Mutating a nanobody against a Dactylosporangium DUF5753 domain-containing protein

The target was a DUF5753 domain-containing protein from Dactylosporangium: MRNFYESPELVVTMDHFVILRPAHVQYRLDFLEGVYVLQHPRSGRTRPAQEIRAQYGVHDVRLFHTSDRQTFGQVRRALIRALEWRAHYATSAEA

The starting nanobody, numbered sequentially along its chain, was: EVQLVESGGGLVQTGDSLRLSCAASGSISGASYMAWFRQAPGKQRELVARVNSDGSTNYADFAKVRFTISRDTAKQTVYLQMSSLRPEDTAVYYCAVNIRFFAYWGQGTQVTVSS

All structures and binding changes were computed predictions, not laboratory measurements.

With the first mutant, Y33K+F101L+F102W, the predicted interaction with the target benefited. In CDR1, Y33 had rested against target E33, and lysine kept that contact while adding a salt bridge. In CDR3, L101 still lay against target helix residues L83 and E84 and kept its backbone hydrogen bond to target V35, though not the one to G34. W102 covered target V35 and I80, as phenylalanine had.

Elsewhere, binder R45 gained hydrogen bonds to target Y36 and D60, while binder R50 lost its salt bridge to target E33 and binder N98 its bond to target G34. The new charge pair may have helped, but no single mutation could be credited. All three were carried forward as the best design so far.

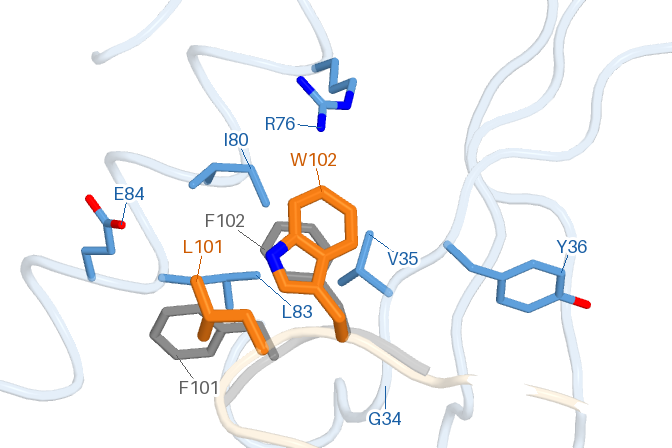
F101L and F102W near target V35, I80, L83 and E84, with old side chains gray, new ones orange and target residues blue. Each close-up shows one of several predicted models, with close polar atoms joined by dashes; the text follows the consensus of the predictions, so the two can differ.

K33R+N98S+L101V was predicted to destabilize the complex severely. In the best design so far, K33 paired with target E33, and N98 in CDR3 hydrogen-bonded to target Q55. The mutant had no reliable pose, so its contacts were unknown. Arginine preserved the charge, but serine may have been too short to reach target Q55, and valine too small to cover target L83 and E84.

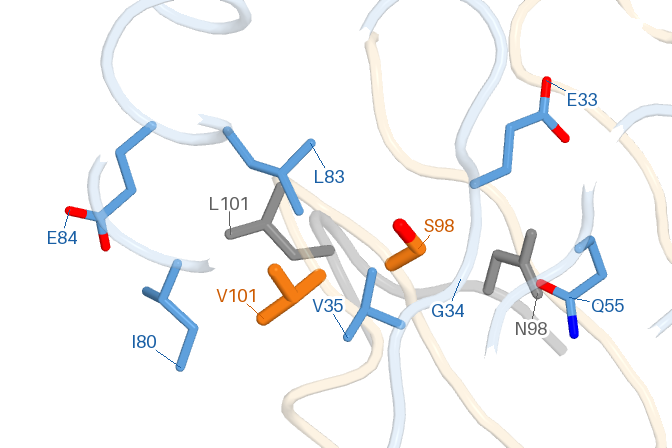
L101V and N98S near target V35, Q55, L83 and E84.

By the model's reckoning, N98L+R100K+W102L was a much weaker binder than the best design so far, and it could not be placed with confidence. Leucine at 98 lacked the amide that had bonded to target Q55, and leucine at 102 offered target V35 and I80 less surface than tryptophan. R100 in CDR3 had only grazed target E84, making that conservative swap a less likely cause.

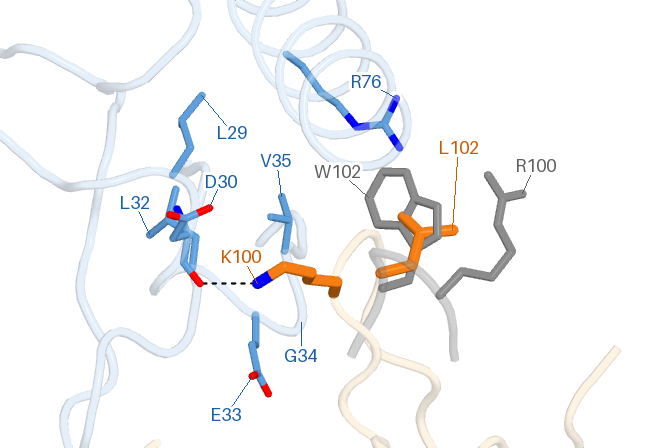
W102L and R100K near target E33, G34 and V35.

Predicted binding strength for R50L+L101I+A103L was far lower than for the best design so far, with no dependable pose. A103 in CDR3 had sat against target G34 while its backbone bonded to target V35. Such close backbone pairing can leave little room, so leucine may have crowded the strand. The mutant also put a branch near the backbone at 101 and removed a CDR2 positive charge that had been close to target E33.

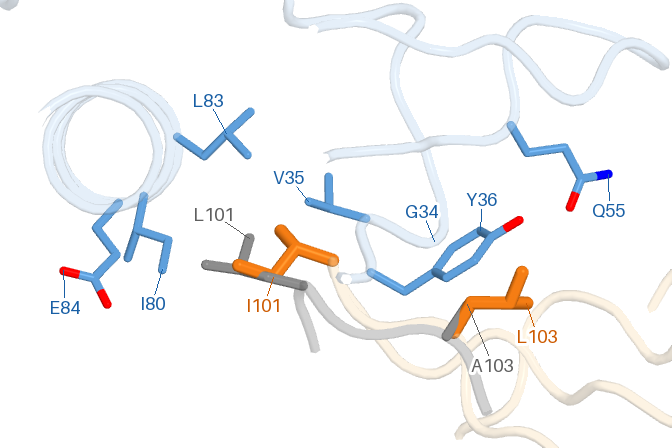
L101I and A103L near target G34, V35, Y36 and L83.

The affinity of A96I+N98S+L101I was estimated to be far below that of the best design so far. A96, at the base of CDR3, had made only glancing contact with target Q55, the hydrogen-bond partner of binder N98. Enlarging one residue and shortening the other may have upset that site, while isoleucine at 101 may have fitted the target helix differently. No trustworthy structure emerged to check either idea.

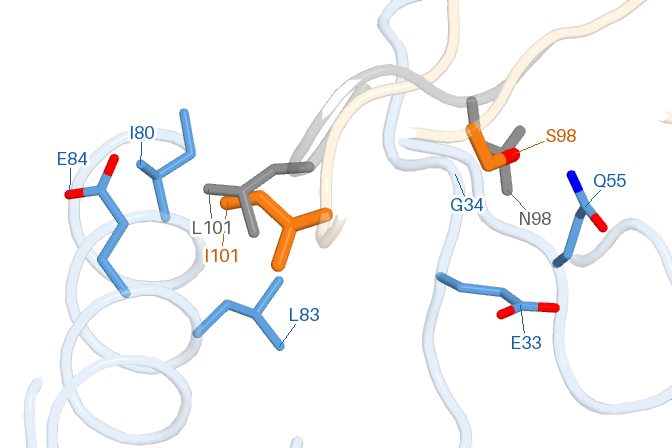
L101I and N98S near target Q55, L83 and E84.

With G30S+W102F+A103M, the modelled interaction suffered badly, and the binder's placement was uncertain. G30 in CDR1 had made no consistent target contact, so the CDR3 mutations were the likelier cause. They shrank the ring that had covered target V35 and I80 and put a long, flexible side chain where alanine had met target G34.

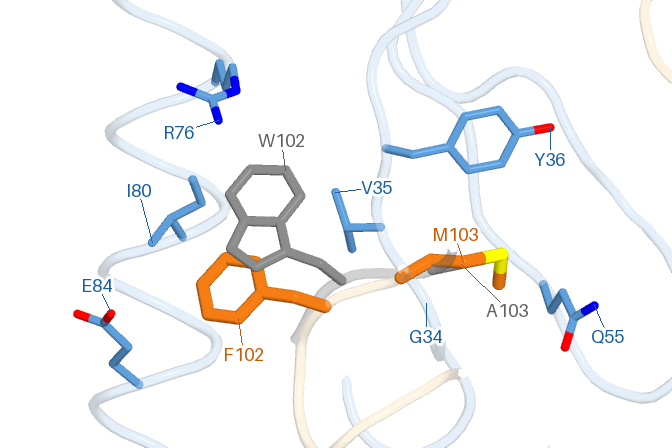
A103M and W102F near target G34, V35, Y36 and I80.

The computed outcome of A96Y+W102Q+A103K was a greatly destabilized complex, without a convincing pose. Glutamine was a polar replacement for a ring that had covered the nonpolar target residues V35 and I80. Two small alanines, near target Q55 and G34, also became bulky. Lost hydrophobic contact and crowding could both have contributed.

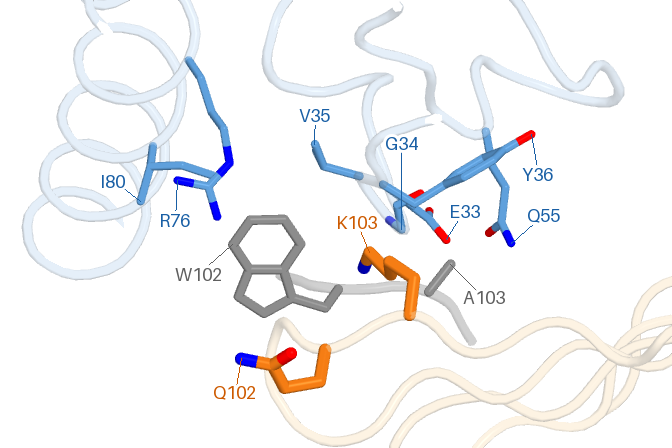
A103K and W102Q, laid onto the earlier design's pose, near target G34, V35 and I80.

The model judged R50D+W102Y a far weaker binder than the best design so far and gave it no firm placement. R50 had only brushed target E33 and G57, but aspartate reversed the charge near that glutamate and may have been repelled by it. Tyrosine kept an aromatic ring at 102, though a smaller one, and this pair alone could not separate the two effects.

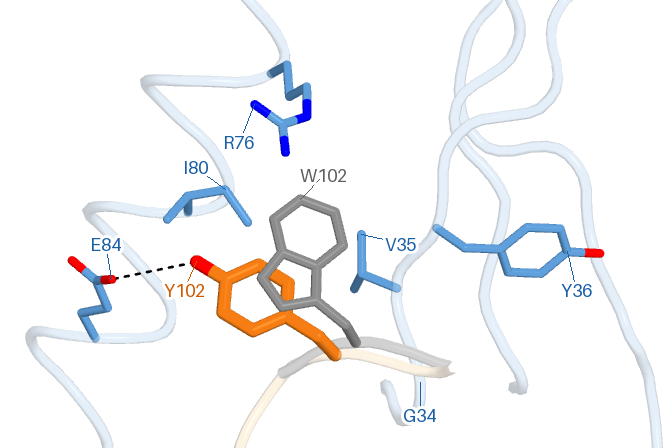
W102Y near target V35, R76 and I80.

For L101F+W102L+A103M, computed binding strength fell far below that of the best design so far. F101 kept the backbone bond to target V35 and the contacts with L83 and E84. M103 also held its backbone bond and reached target Y36. L102, however, only skimmed target G34, V35 and I80, and binder R45 lost its hold on target Y36 and D60. A new bond from binder N98 to the backbone of target E33 evidently did not compensate. The looser fit at 102 suggested that a broad ring suited this site better than leucine.

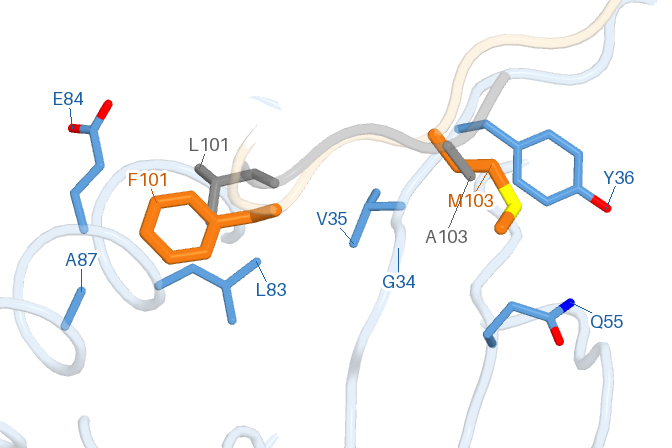
L101F and A103M near target V35, Y36, L83 and E84.

The estimated affinity of K33D+A103Y was much lower than that of the best design so far, and the binder adopted a different pose. D33 lost the salt bridge to target E33 and made only faint contact with target G34. Y103 lay against target Y36 but no longer bonded to the backbone of target V35. Charge repulsion, bulk beside the strand, or both may have displaced the binder.

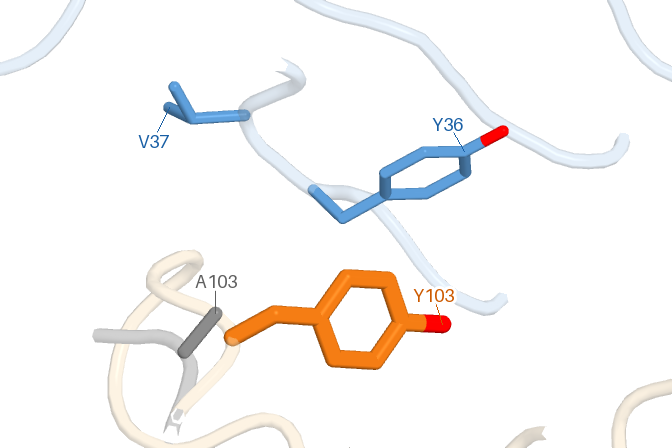
A103Y near target Y36 and V37, with the old binder laid onto the new pose.

The predicted interaction between the target and K33Y+L101E suffered heavily, leaving no credible pose. Restoring tyrosine removed the charge that had paired with target E33. Glutamate at 101 put an acid where leucine had met target L83 and E84, probably a poor match for both a nonpolar neighbour and a negative one.

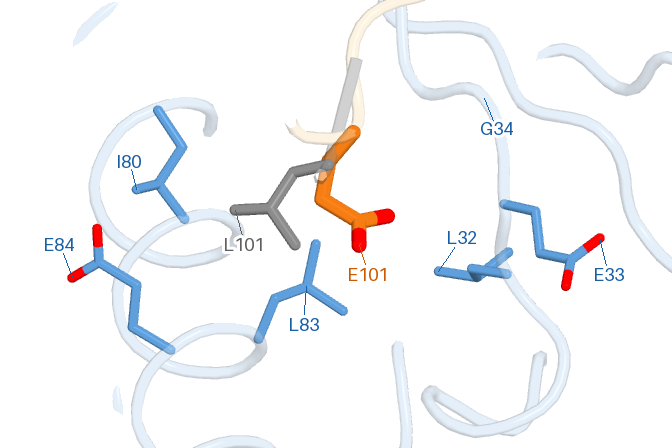
L101E near target I80, L83 and E84.

W102F+A103M was expected to destabilize the complex sharply, and its position on the target was unresolved. This pair had appeared earlier with G30S, so the CDR1 mutation was not needed for the loss. Less coverage of target V35 and I80, extra bulk beside target G34, or the two together remained plausible explanations.

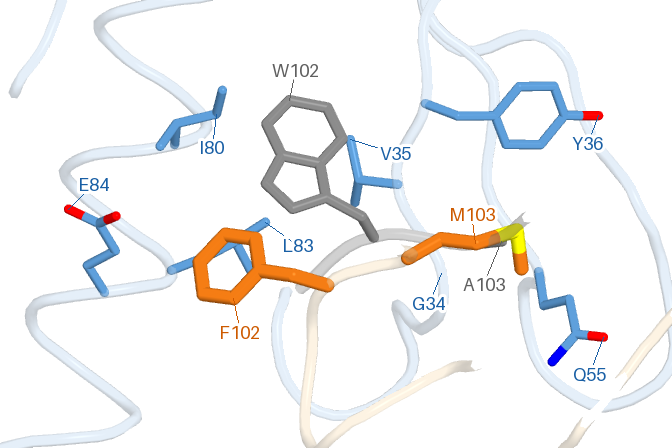
W102F and A103M near target G34, V35, Y36 and I80.

By the model's estimate, N98L+L101P+W102F bound far more weakly than the best design so far and had no reliable placement. Proline lacks a backbone amide hydrogen and restricts loop shape, so it may have disrupted the pairing of residue 101 with target V35. The mutant also gave up the side chain that had bonded to target Q55 and reduced the ring facing target I80.

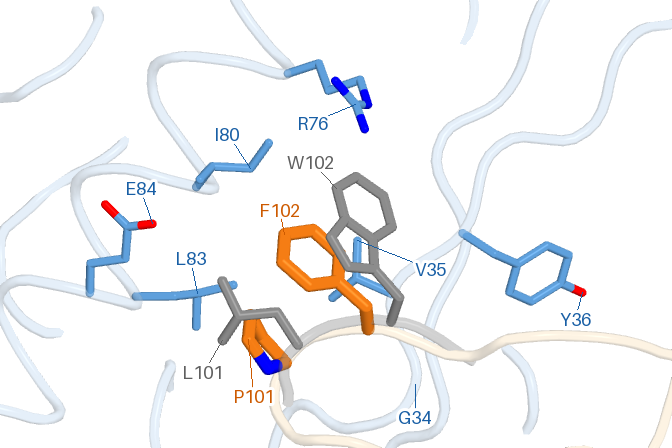
L101P and W102F near target V35, I80, L83 and E84.

Binding strength for K33Y+W102F+A103M was predicted to be much lower than for the best design so far. Its contacts could not be assigned with confidence. The two CDR3 mutations had already fared poorly together, and removing the lysine that paired with target E33 brought no rescue.

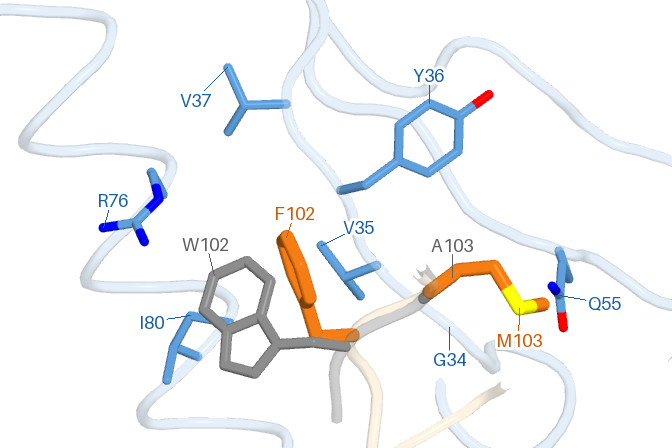
W102F and A103M, laid onto the earlier design's pose, near target G34, V35 and I80.

The affinity of K33Y+N98S+A103L was computed to be far lower than that of the best design so far, again without a settled pose. The replaced residues had supplied the salt bridge to target E33, a hydrogen bond to target Q55 and a close fit against target G34. Disturbing any of these could have mattered.

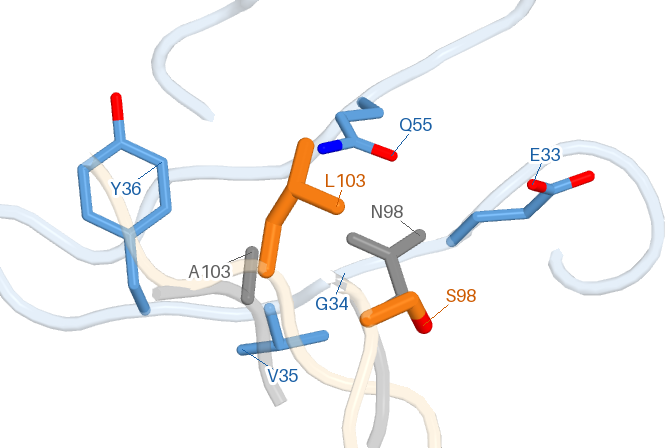
A103L and N98S, laid onto the earlier design's pose, near target G34, V35 and Q55.

With L101F+W102Y, the modelled interaction with the target benefited. Phenylalanine, the starting residue at 101, kept the backbone bond to target V35 and the contacts with L83 and E84, and now reached target A87 as well. Y102 stayed against target I80 but lost tryptophan's contact with target V35. In the binder's framework, Q44 gained a hydrogen bond to the backbone of target D60, while R45 lost its bond to target Y36 and a salt bridge to target D60.

The two rings may have covered the target helix better as a pair. Since each mutation had also appeared in a much poorer mutant, those losses probably arose from the accompanying mutations or the particular combinations. This mutant, still carrying K33, became the best design so far.

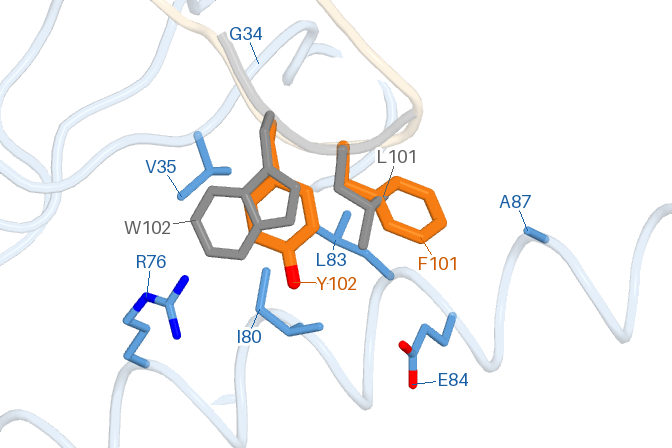
L101F and W102Y near target V35, I80, L83, E84 and A87.

The predicted outcome of K33V+R50M+A96L was a strongly destabilized complex with no dependable pose. In the best design so far, K33 formed a salt bridge with target E33, while R50 lay against that glutamate and hydrogen-bonded to target Q55. Making both nonpolar, and enlarging residue 96 nearby, probably left this polar patch poorly matched.

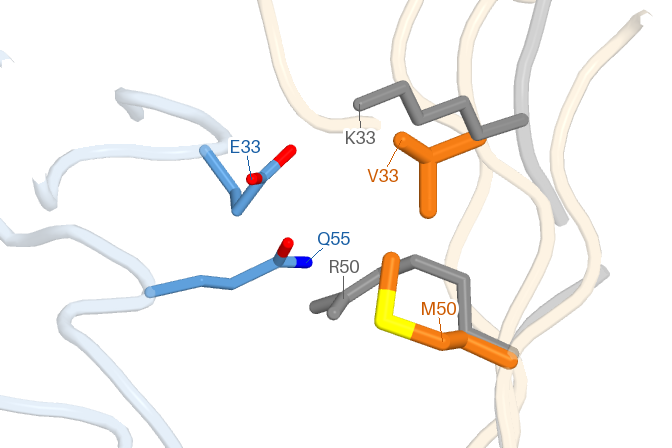
R50M and K33V, laid onto the earlier design's pose, near target E33 and Q55.

By the model's reckoning, R50L+A96L+R100Q was a far weaker binder than the best design so far. L96 made fuller contact with target Q55 than alanine had, but L50 lost arginine's contacts with target E33 and Q55, and Q100 lost a slight contact with target E33. Binder F37 also came away from target Q55, and binder Q44 and R45 lost contacts with target D60. Removing two positive charges near an acid, or wedging leucine against the glutamine, may have loosened the wider interface.

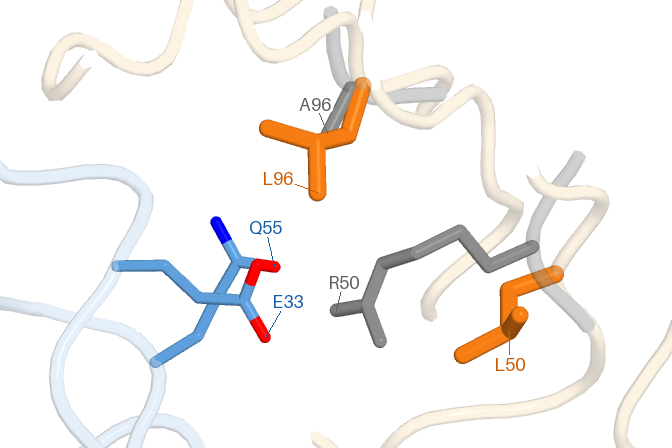
R50L and A96L near target E33 and Q55.

The best design overall was the L101F+W102Y mutant, which differed from the start only by Y33K+F102Y: EVQLVESGGGLVQTGDSLRLSCAASGSISGASKMAWFRQAPGKQRELVARVNSDGSTNYADFAKVRFTISRDTAKQTVYLQMSSLRPEDTAVYYCAVNIRFYAYWGQGTQVTVSS

It was predicted to bind far better than the starting nanobody, although confidence in its modelled interface was moderate.

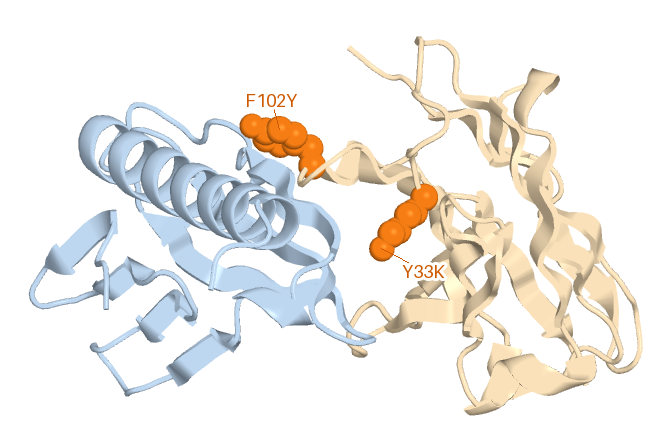
The whole final complex, with the target pale blue, the binder pale orange and the side chains changed by Y33K+F102Y as orange spheres.

Overall, the predictions favored a binder whose CDR3 backbone paired with target V35 through positions 101 and 103. They preferred aromatic side chains facing the target helix, with F101 against target L83, E84 and A87 and Y102 against target I80, along with a small alanine at 103. Around target E33 and Q55, they favored positive charge at binder K33 and R50, a hydrogen-bonding amide at N98 and a small residue at 96. Framework residues F37, Q44, R45, L47 and W105 completed the interface but were never varied.

The predictions argued against acids at binder 33, 50 or 101, nonpolar replacements at 50, loss of the amide at 98 or the ring at 102, and extra bulk at 96 or 103. Because every mutant combined mutations, these preferences were inferred from patterns across mutants and were not established one position at a time.